A binder at this site has to cover two kinds of surface at once: a helix that mixes hydrophobic side chains with polar amides, and a glycine-rich loop that offers mostly backbone and one tyrosine ring. The site belongs to an SCP domain-containing protein from Roseibacillus, and the binder is a nanobody (VHH). Every structure and binding effect described here is a computational prediction, not a measurement.

Target sequence: MLSLAFLLTSCGTKTVPVARLGASEQSLLTAINQYRKELGKSALEPSADLTDLAHKDALRRVTTGGGYVDHRQETGYERMLTLAGKVQGGEDYGSRLLEHWKKNPVQRAWLEGNYAGVGVGTAAATSGAETGVVLLGGFSGGI

Starting nanobody: EVQLVESGGGLVQAGGSLRLSCVASGITIRLDNMAWYRQPPGNERDWVATIYLGKTYYADSVKGRFTVSRDNAKNTLYLQMNSLEPEDTATYYCWDHQYDIWGQGTLVTVSS

The two are predicted to dock like this:
Amino acid sequence: MLSLAFLLTSCGTKTVPVARLGASEQSLLTAINQYRKELGKSALEPSADLTDLAHKDALRRVTTGGGYVDHRQETGYERMLTLAGKVQGGEDYGSRLLEHWKKNPVQRAWLEGNYAGVGVGTAAATSGAETGVVLLGGFSGGI
Amino acid sequence: EVQLVESGGGLVQAGGSLRLSCVASGITIRLDNMAWYRQPPGNERDWVATIYLGKTYYADSVKGRFTVSRDNAKNTLYLQMNSLEPEDTATYYCWDHQYDIWGQGTLVTVSS
């Protein structure tokens, strides 16, 4: 039971190591967790199931131009907050998207909250713009 | 197709009032999960006001002068702007959090 499957299958995967995320997802999560650390808050640790949904949501926004998806029904959380945004990909992607969300005090408060589950996903368009999605699941919301 | 369309902008003297409208079409949008932003000429887009789960929030520069309201029957979000000042001159945008979509904007010019 100490195979790679123990890390992925036999106990299930509830969190995703940062190194297994894509580059833009790592950049985004790192920026968020650095911000949280500056405020004395614990790091968010993404789960595999919410991260898969966040990636699919980001891809959908890129391919179809958006649309509403209620992820609560897929996951069983009582509350689900979605942080979404789009900035040019590349260097400092996570920091630039984080600054966009921090301008709005509701989205800023969501970055500072406590959650039972977190997902992080990104998707790039051919233009180089990258959509980022963070799913925040729990039983109490931010604002 | 989801669209947000702002209207109600125009030229107004300092101290005057305007009401902006944001009409959402193509989907059922939650009018209690939206925001107003503005972009002054030559500057970056900046946050103005948010409505979330029935609560409203305002940037310090507009508190007491601007009010967000909604009419669910018309699928419309409003921004009432009173006591306008020249620094309120900007293109105003509504934004939907869940869809991450913006309107085209409506220009407000406040003359001294």

Residues are numbered sequentially along each chain, not by an antibody scheme. Initially, the nanobody's framework and CDR2 lie against the target helix spanning K103 to W110, while CDR3 reaches from that helix to the loop at G67 and Y68. Each variant is made from, and compared with, the best design so far, called the incumbent.

The first mutation, T50E, replaces a CDR2 threonine that hydrogen-bonds to target N104 and rests against V106. The predicted consequence is greatly weakened binding. No reliable pose emerges. Glutamate is longer and charged, and probably fits poorly where a short hydroxyl side chain meets the helix.

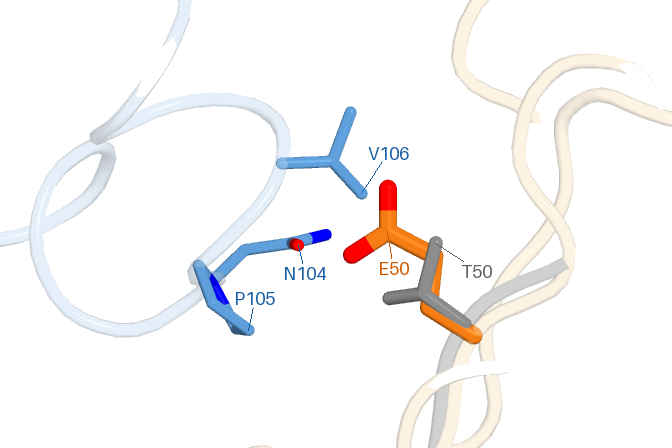
T50E, overlaid on the earlier pose near target N104, P105 and V106, with the old side chain gray, the new one orange and target residues blue. Only one of the repeated predictions is pictured each time, with dashes for its possible hydrogen bonds; the text follows the consensus of the predictions, so the two can differ.

Y52I and W95S together replace a CDR2 ring lying on target V106 and W110 and a CDR3 ring lying on target Q107. This variant is expected to lose much of its affinity. Its placement is uncertain, and although it gives up two broad surfaces facing the helix, neither mutation can be blamed individually.

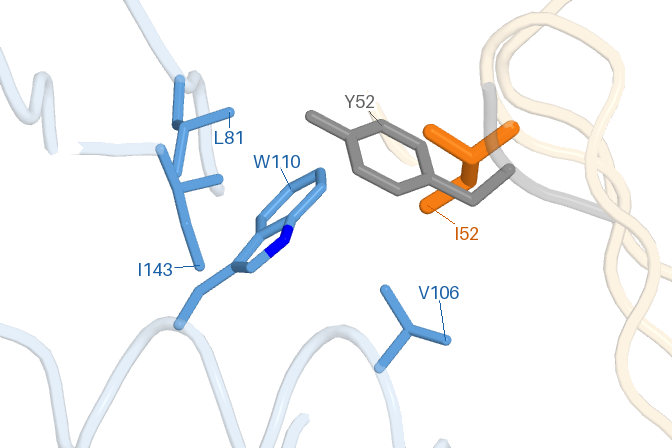
Y52I beside target V106 and W110, with L81 and I143 also drawn.

Y52F removes just the hydroxyl from that CDR2 ring. It is paired with Y99R in CDR3, where the tyrosine touches target G67 and Y68 and makes a backbone hydrogen bond with R61. In the model, the pair sharply reduces binding. With no dependable pose, this variant alone cannot show which change is responsible.

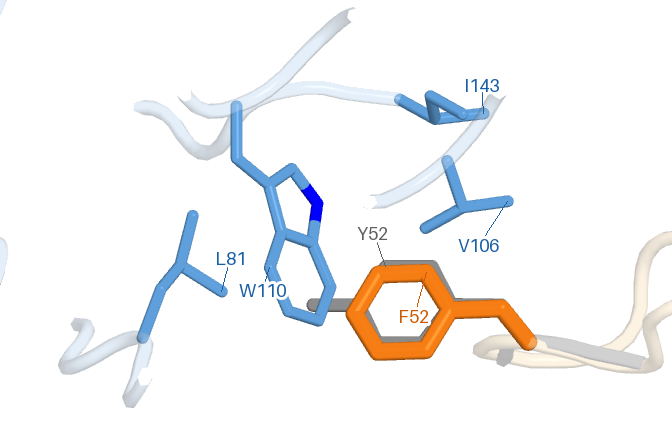
Y52F, overlaid on the earlier pose near target L81, V106, W110 and I143.

Y99R is next made alone, exchanging the ring on the target's glycine-rich loop for a flexible cation. Weakened binding is the computed result. The complex again cannot be modelled with confidence. Arginine may cover the flat loop less well than a ring does, and it brings positive charge close to target R61.

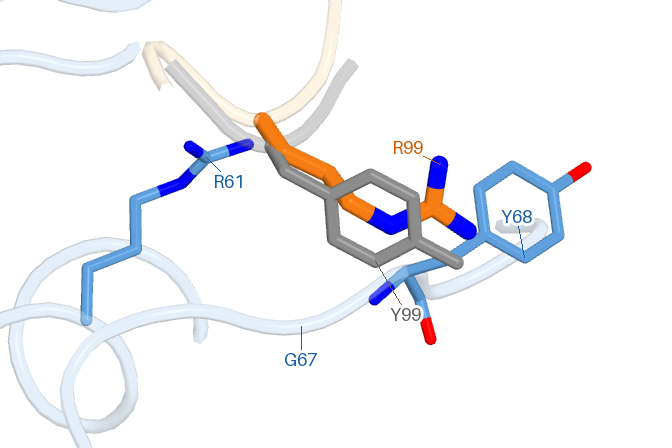
Y99R, overlaid on the earlier pose near target R61, G67 and Y68.

Q98T and Y99L alter adjacent CDR3 residues, both of which contact target Y68. The variant is predicted to lose affinity by a wide margin. No settled binding mode is found. Shortening both side chains plausibly leaves the loop poorly covered, but their separate effects are unknown.

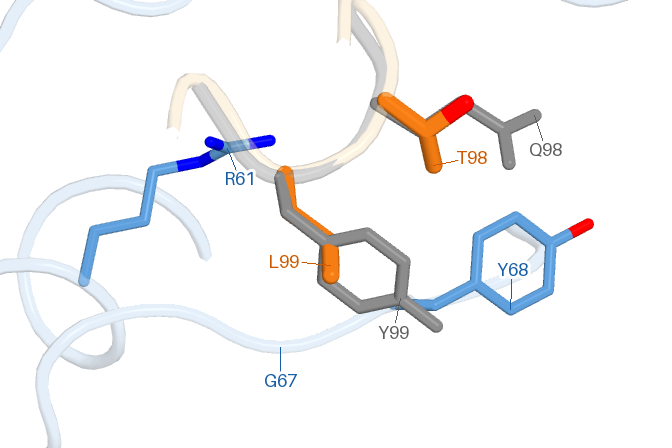
Q98T and Y99L, overlaid on the earlier pose near target R61, G67 and Y68.

Y52R and Y99M substitute flexible chains for the tyrosines on the target helix (V106, W110) and loop (G67, Y68), respectively. Their modelled effect is to reduce binding severely. The pose is unreliable, so it is only an inference that losing rings on both patches at once is the cause.

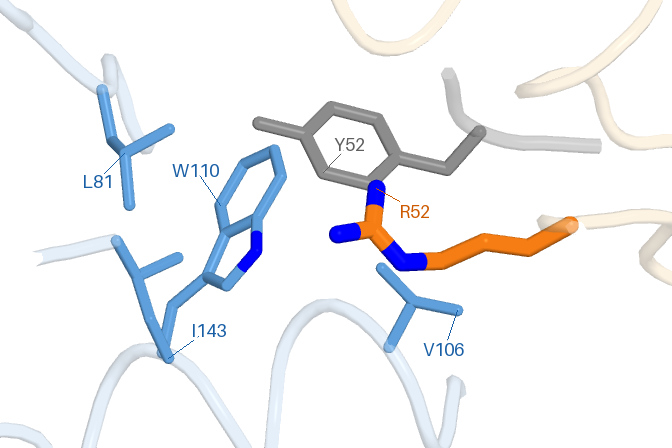
Y52R with target L81, V106, W110 and I143.

Y57P replaces a CDR2 tyrosine resting on target P105 and V106, while D100N neutralizes a CDR3 aspartate touching target A84. The predicted consequence is much weaker binding. No trustworthy contacts are available. Proline removes a ring and restricts the backbone, and asparagine removes a charge, so either could contribute.

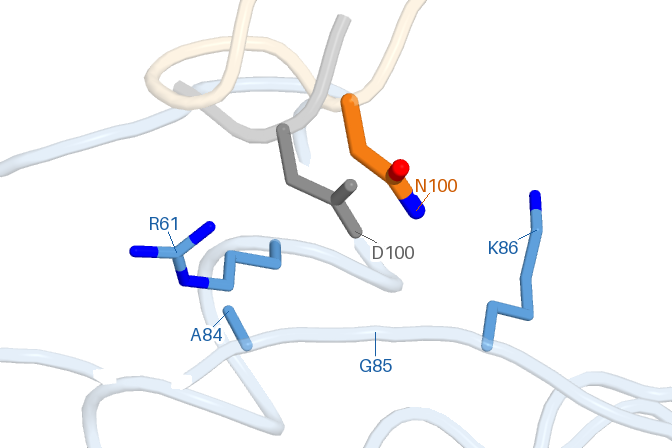
D100N with target R61, A84, G85 and K86.

Y52F now appears alone, at the ring that covers target V106 and W110. This variant is expected to gain affinity, and it becomes the incumbent. Phenylalanine keeps both contacts, so they do not explain the gain, though the hydroxyl may have been poorly accommodated in this setting. The result points to Y99R as the liability in the earlier pairing.

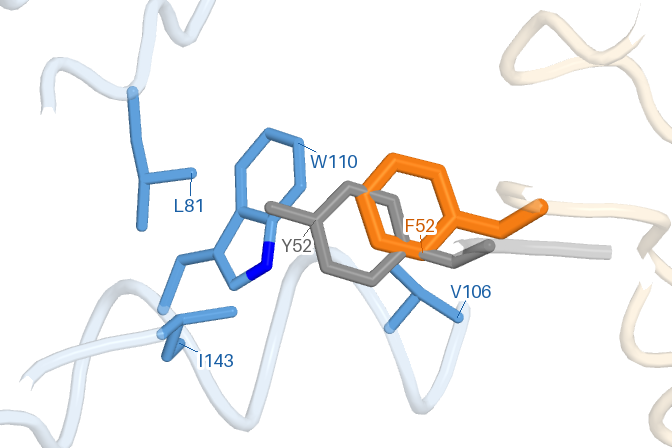
Y52F beside target V106 and W110, along with L81 and I143.

N33L changes a CDR1 asparagine that only grazes target V106, Q107 and W110. It comes with H97N in CDR3, where the histidine lies against target Q107 and W110 and hydrogen-bonds to the backbone of T82. Together they boost predicted binding greatly, and both are carried forward. Binder L33 settles on target V106 and W110, binder N97 hydrogen-bonds to target Q107 while still touching W110, and binder I29 gains contact with target Y68. Leucine appears to fill a hydrophobic space that asparagine left loosely occupied, although the credit cannot be divided here.

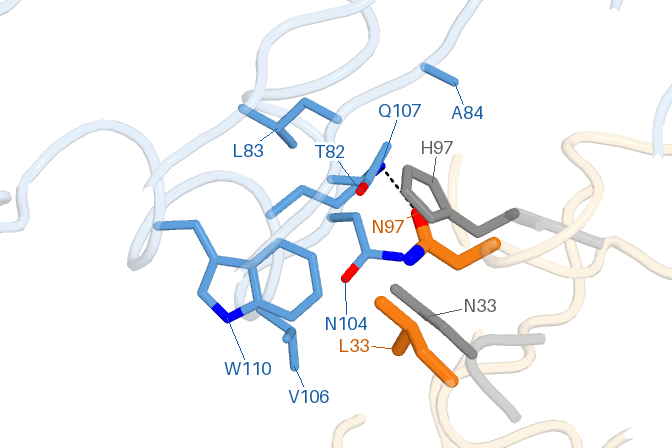
N33L and H97N near target T82, V106, Q107 and W110.

L33A trims the new leucine on target V106 and W110 to a methyl group. The computed consequence is weakened binding. Alanine scarcely reaches target W110, and binder I29 leaves target Y68, although binder Y99 picks up target G66. This single mutation supports the view that leucine's nonpolar bulk contributes at the helix.

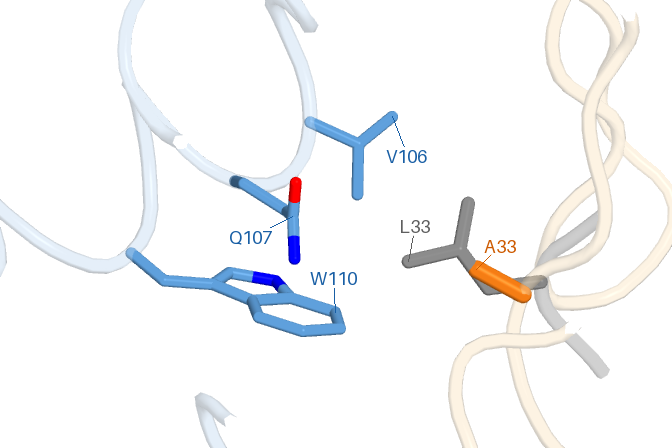
L33A facing target V106, Q107 and W110.

L33F enlarges the same leucine, and W95S removes the indole that rests on target Q107. The variant is predicted to lose a great deal of affinity. Binder F33 touches target V106, Q107 and W110, but serine makes no lasting contact. Binder N97 shifts its packing from target W110 to Q107, and binder I29 and Q98 both lose target Y68. Both variants containing W95S fare badly, which suggests that the tryptophan matters without isolating it.

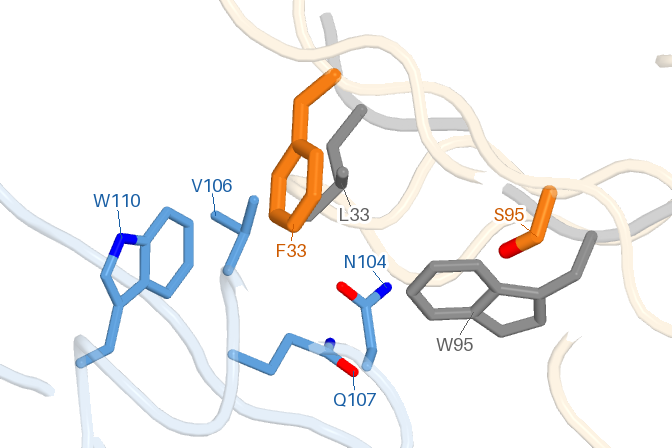
L33F and W95S with target N104, V106, Q107 and W110.

F52N replaces the ring on target V106 and W110, and Y99R replaces the tyrosine that now touches target G67 and bonds through its backbone to R61. The pair strongly reduces modelled binding. Asparagine merely brushes target V106, while arginine keeps G67 but loses the R61 bond, and binder I29 loses target Y68. Because Y99R is already unfavorable alone, the cost of F52N remains uncertain.

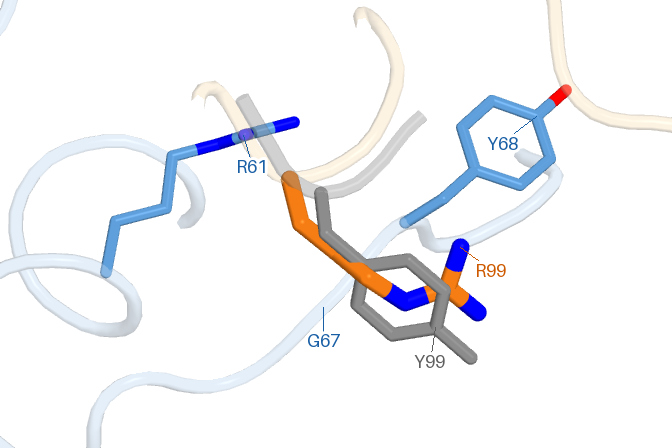
Y99R beside target R61, G67 and Y68.

A35T enlarges a CDR1 alanine in marginal contact with target N104, and N97L replaces the amide that bonds to target Q107 and touches W110. Greatly weakened binding is the predicted result. There is no credible pose to inspect. Threonine may crowd the site and leucine cannot form a side-chain hydrogen bond, but neither explanation is tested separately.

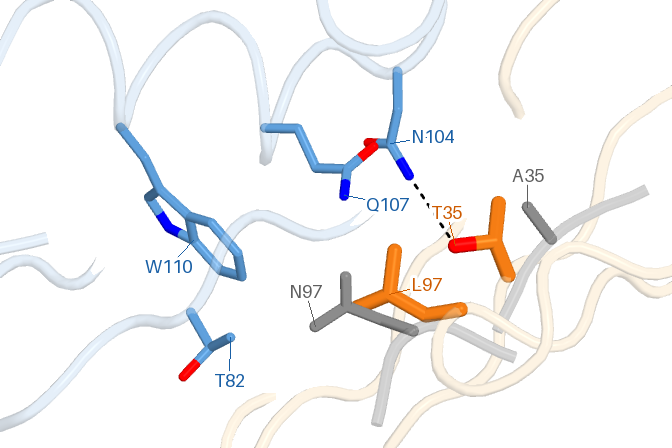
A35T and N97L with target T82, N104, Q107 and W110.

L33Y puts a phenol where leucine meets target V106 and W110, and N97H restores histidine in place of the amide bonded to target Q107. This variant is expected to lose affinity markedly. Tyrosine retains leucine's partners, and histidine touches target W110 and bonds to the T82 backbone again. Binder Q98 gains a backbone-to-backbone bond with target Y68, but binder Q98 and Y99 both lose their backbone bonds to target R61, and binder I29 loses target Y68. The larger residue at position 33 may displace CDR3, though the two mutations are confounded.

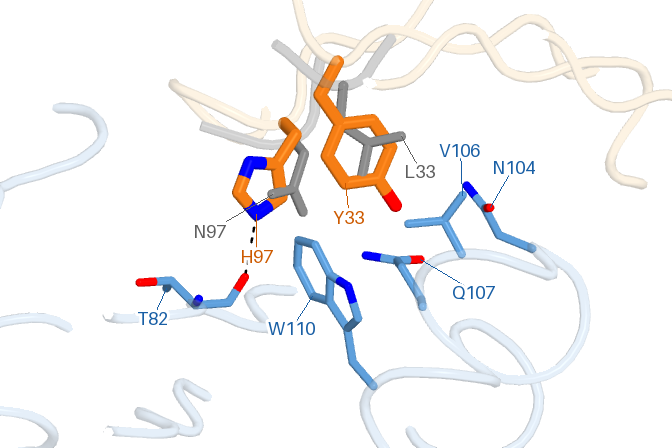
L33Y and N97H with target T82, N104, V106, Q107 and W110.

T50S removes a methyl from the threonine bonded to target N104, and Y99W enlarges the ring on target G67. These mutations leave predicted binding about as it was, and the incumbent stays. Serine preserves the N104 bond, while tryptophan keeps the backbone bond to target R61 and spreads over G66, G67 and Y68. Binder L33 gains target Q107, and binder I29 loses target Y68. A small hydroxyl and a flat ring seem to serve their respective sites, unless opposing effects cancel.

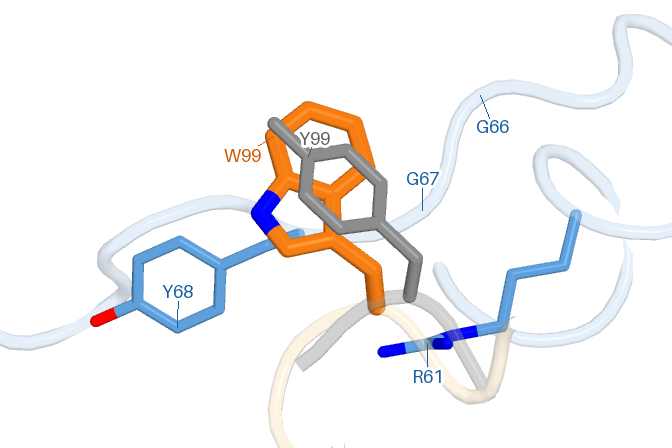
Y99W with target R61, G66, G67 and Y68.

F52W enlarges the ring on target V106 and W110, while N97W replaces the amide that bonds to target Q107 and touches W110. The computed consequence is strengthened binding, and this variant becomes the incumbent. Binder W52 keeps the same partners, whereas W97 spans target Y68 and W110 and hydrogen-bonds to the T82 backbone. Binder Q98 adds a backbone-to-backbone bond with target Y68, binder Y99 reaches target G66, and binder D100 reaches target G85. The I29 contact with target Y68 and the Y99 bond to target R61 are lost. An indole at position 97 plausibly helps by bridging loop and helix while still offering a hydrogen-bond donor.

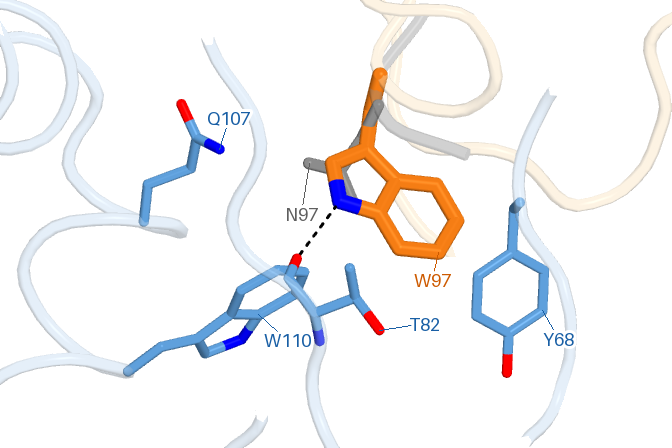
N97W among target Y68, T82, Q107 and W110.

W52D exchanges the indole on target V106 and W110 for a short carboxylate. The variant is predicted to keep roughly the incumbent's affinity, and it is not adopted. Aspartate touches only target V106. A ring at position 52 thus seems dispensable in this background, perhaps because binder L33 and W97 already cover target W110. This also hints that N97W drives the preceding gain.

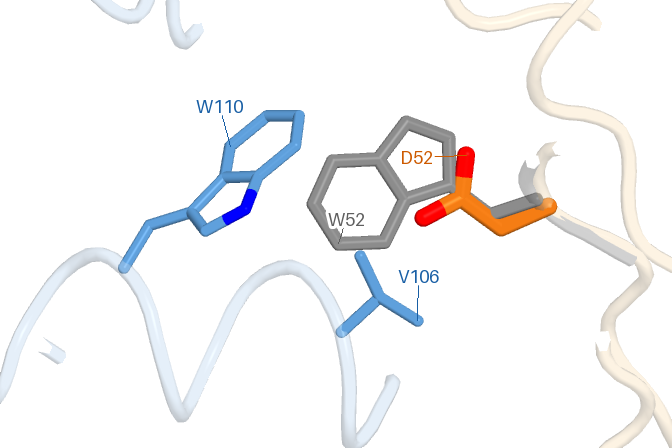
W52D beside target V106 and W110.

The best design overall therefore carries N33L, Y52W and H97W relative to the start. It is predicted to bind far better, and its interface is modelled with confidence.

Final nanobody: EVQLVESGGGLVQAGGSLRLSCVASGITIRLDLMAWYRQPPGNERDWVATIWLGKTYYADSVKGRFTVSRDNAKNTLYLQMNSLEPEDTATYYCWDWQYDIWGQGTLVTVSS

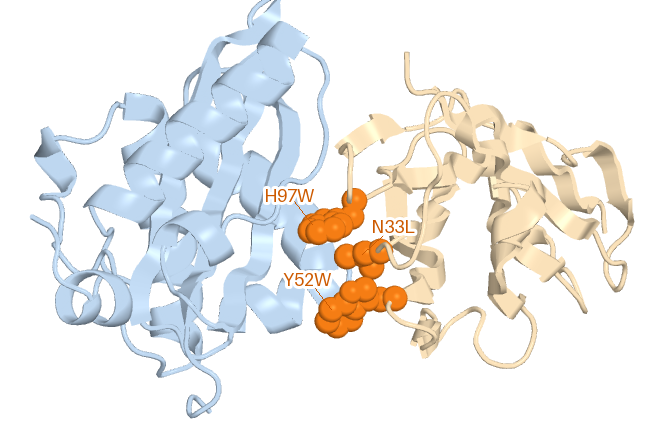
The final complex, with the target pale blue, the binder pale orange and side chains that differ from the start shown as orange spheres.

The predictions favor a binder that covers target V106 and W110 while holding the glycine-rich loop. On the binder, this means a medium-sized aliphatic residue such as leucine at 33 and a hydrogen-bonding residue at 97, with tryptophan there in the best design. They also favor a small hydroxyl at 50 for target N104, an aromatic ring at 99 for the loop, and, less certainly, retention of W95 against target Q107. Position 52 tolerates very different side chains once L33 and W97 are present. The framework adds contacts that no variant tests: binder Y37 and W102 meet target H100, binder E44 forms a salt bridge with target K103, and binder W47 lies on target K103 to P105. The clearest substitutions to avoid are glutamate at 50, arginine at 99 and alanine at 33. Aromatics at 33, leucine at 97, threonine at 35 and proline at 57 are also suspect, but their predicted losses arise only in combination with other mutations.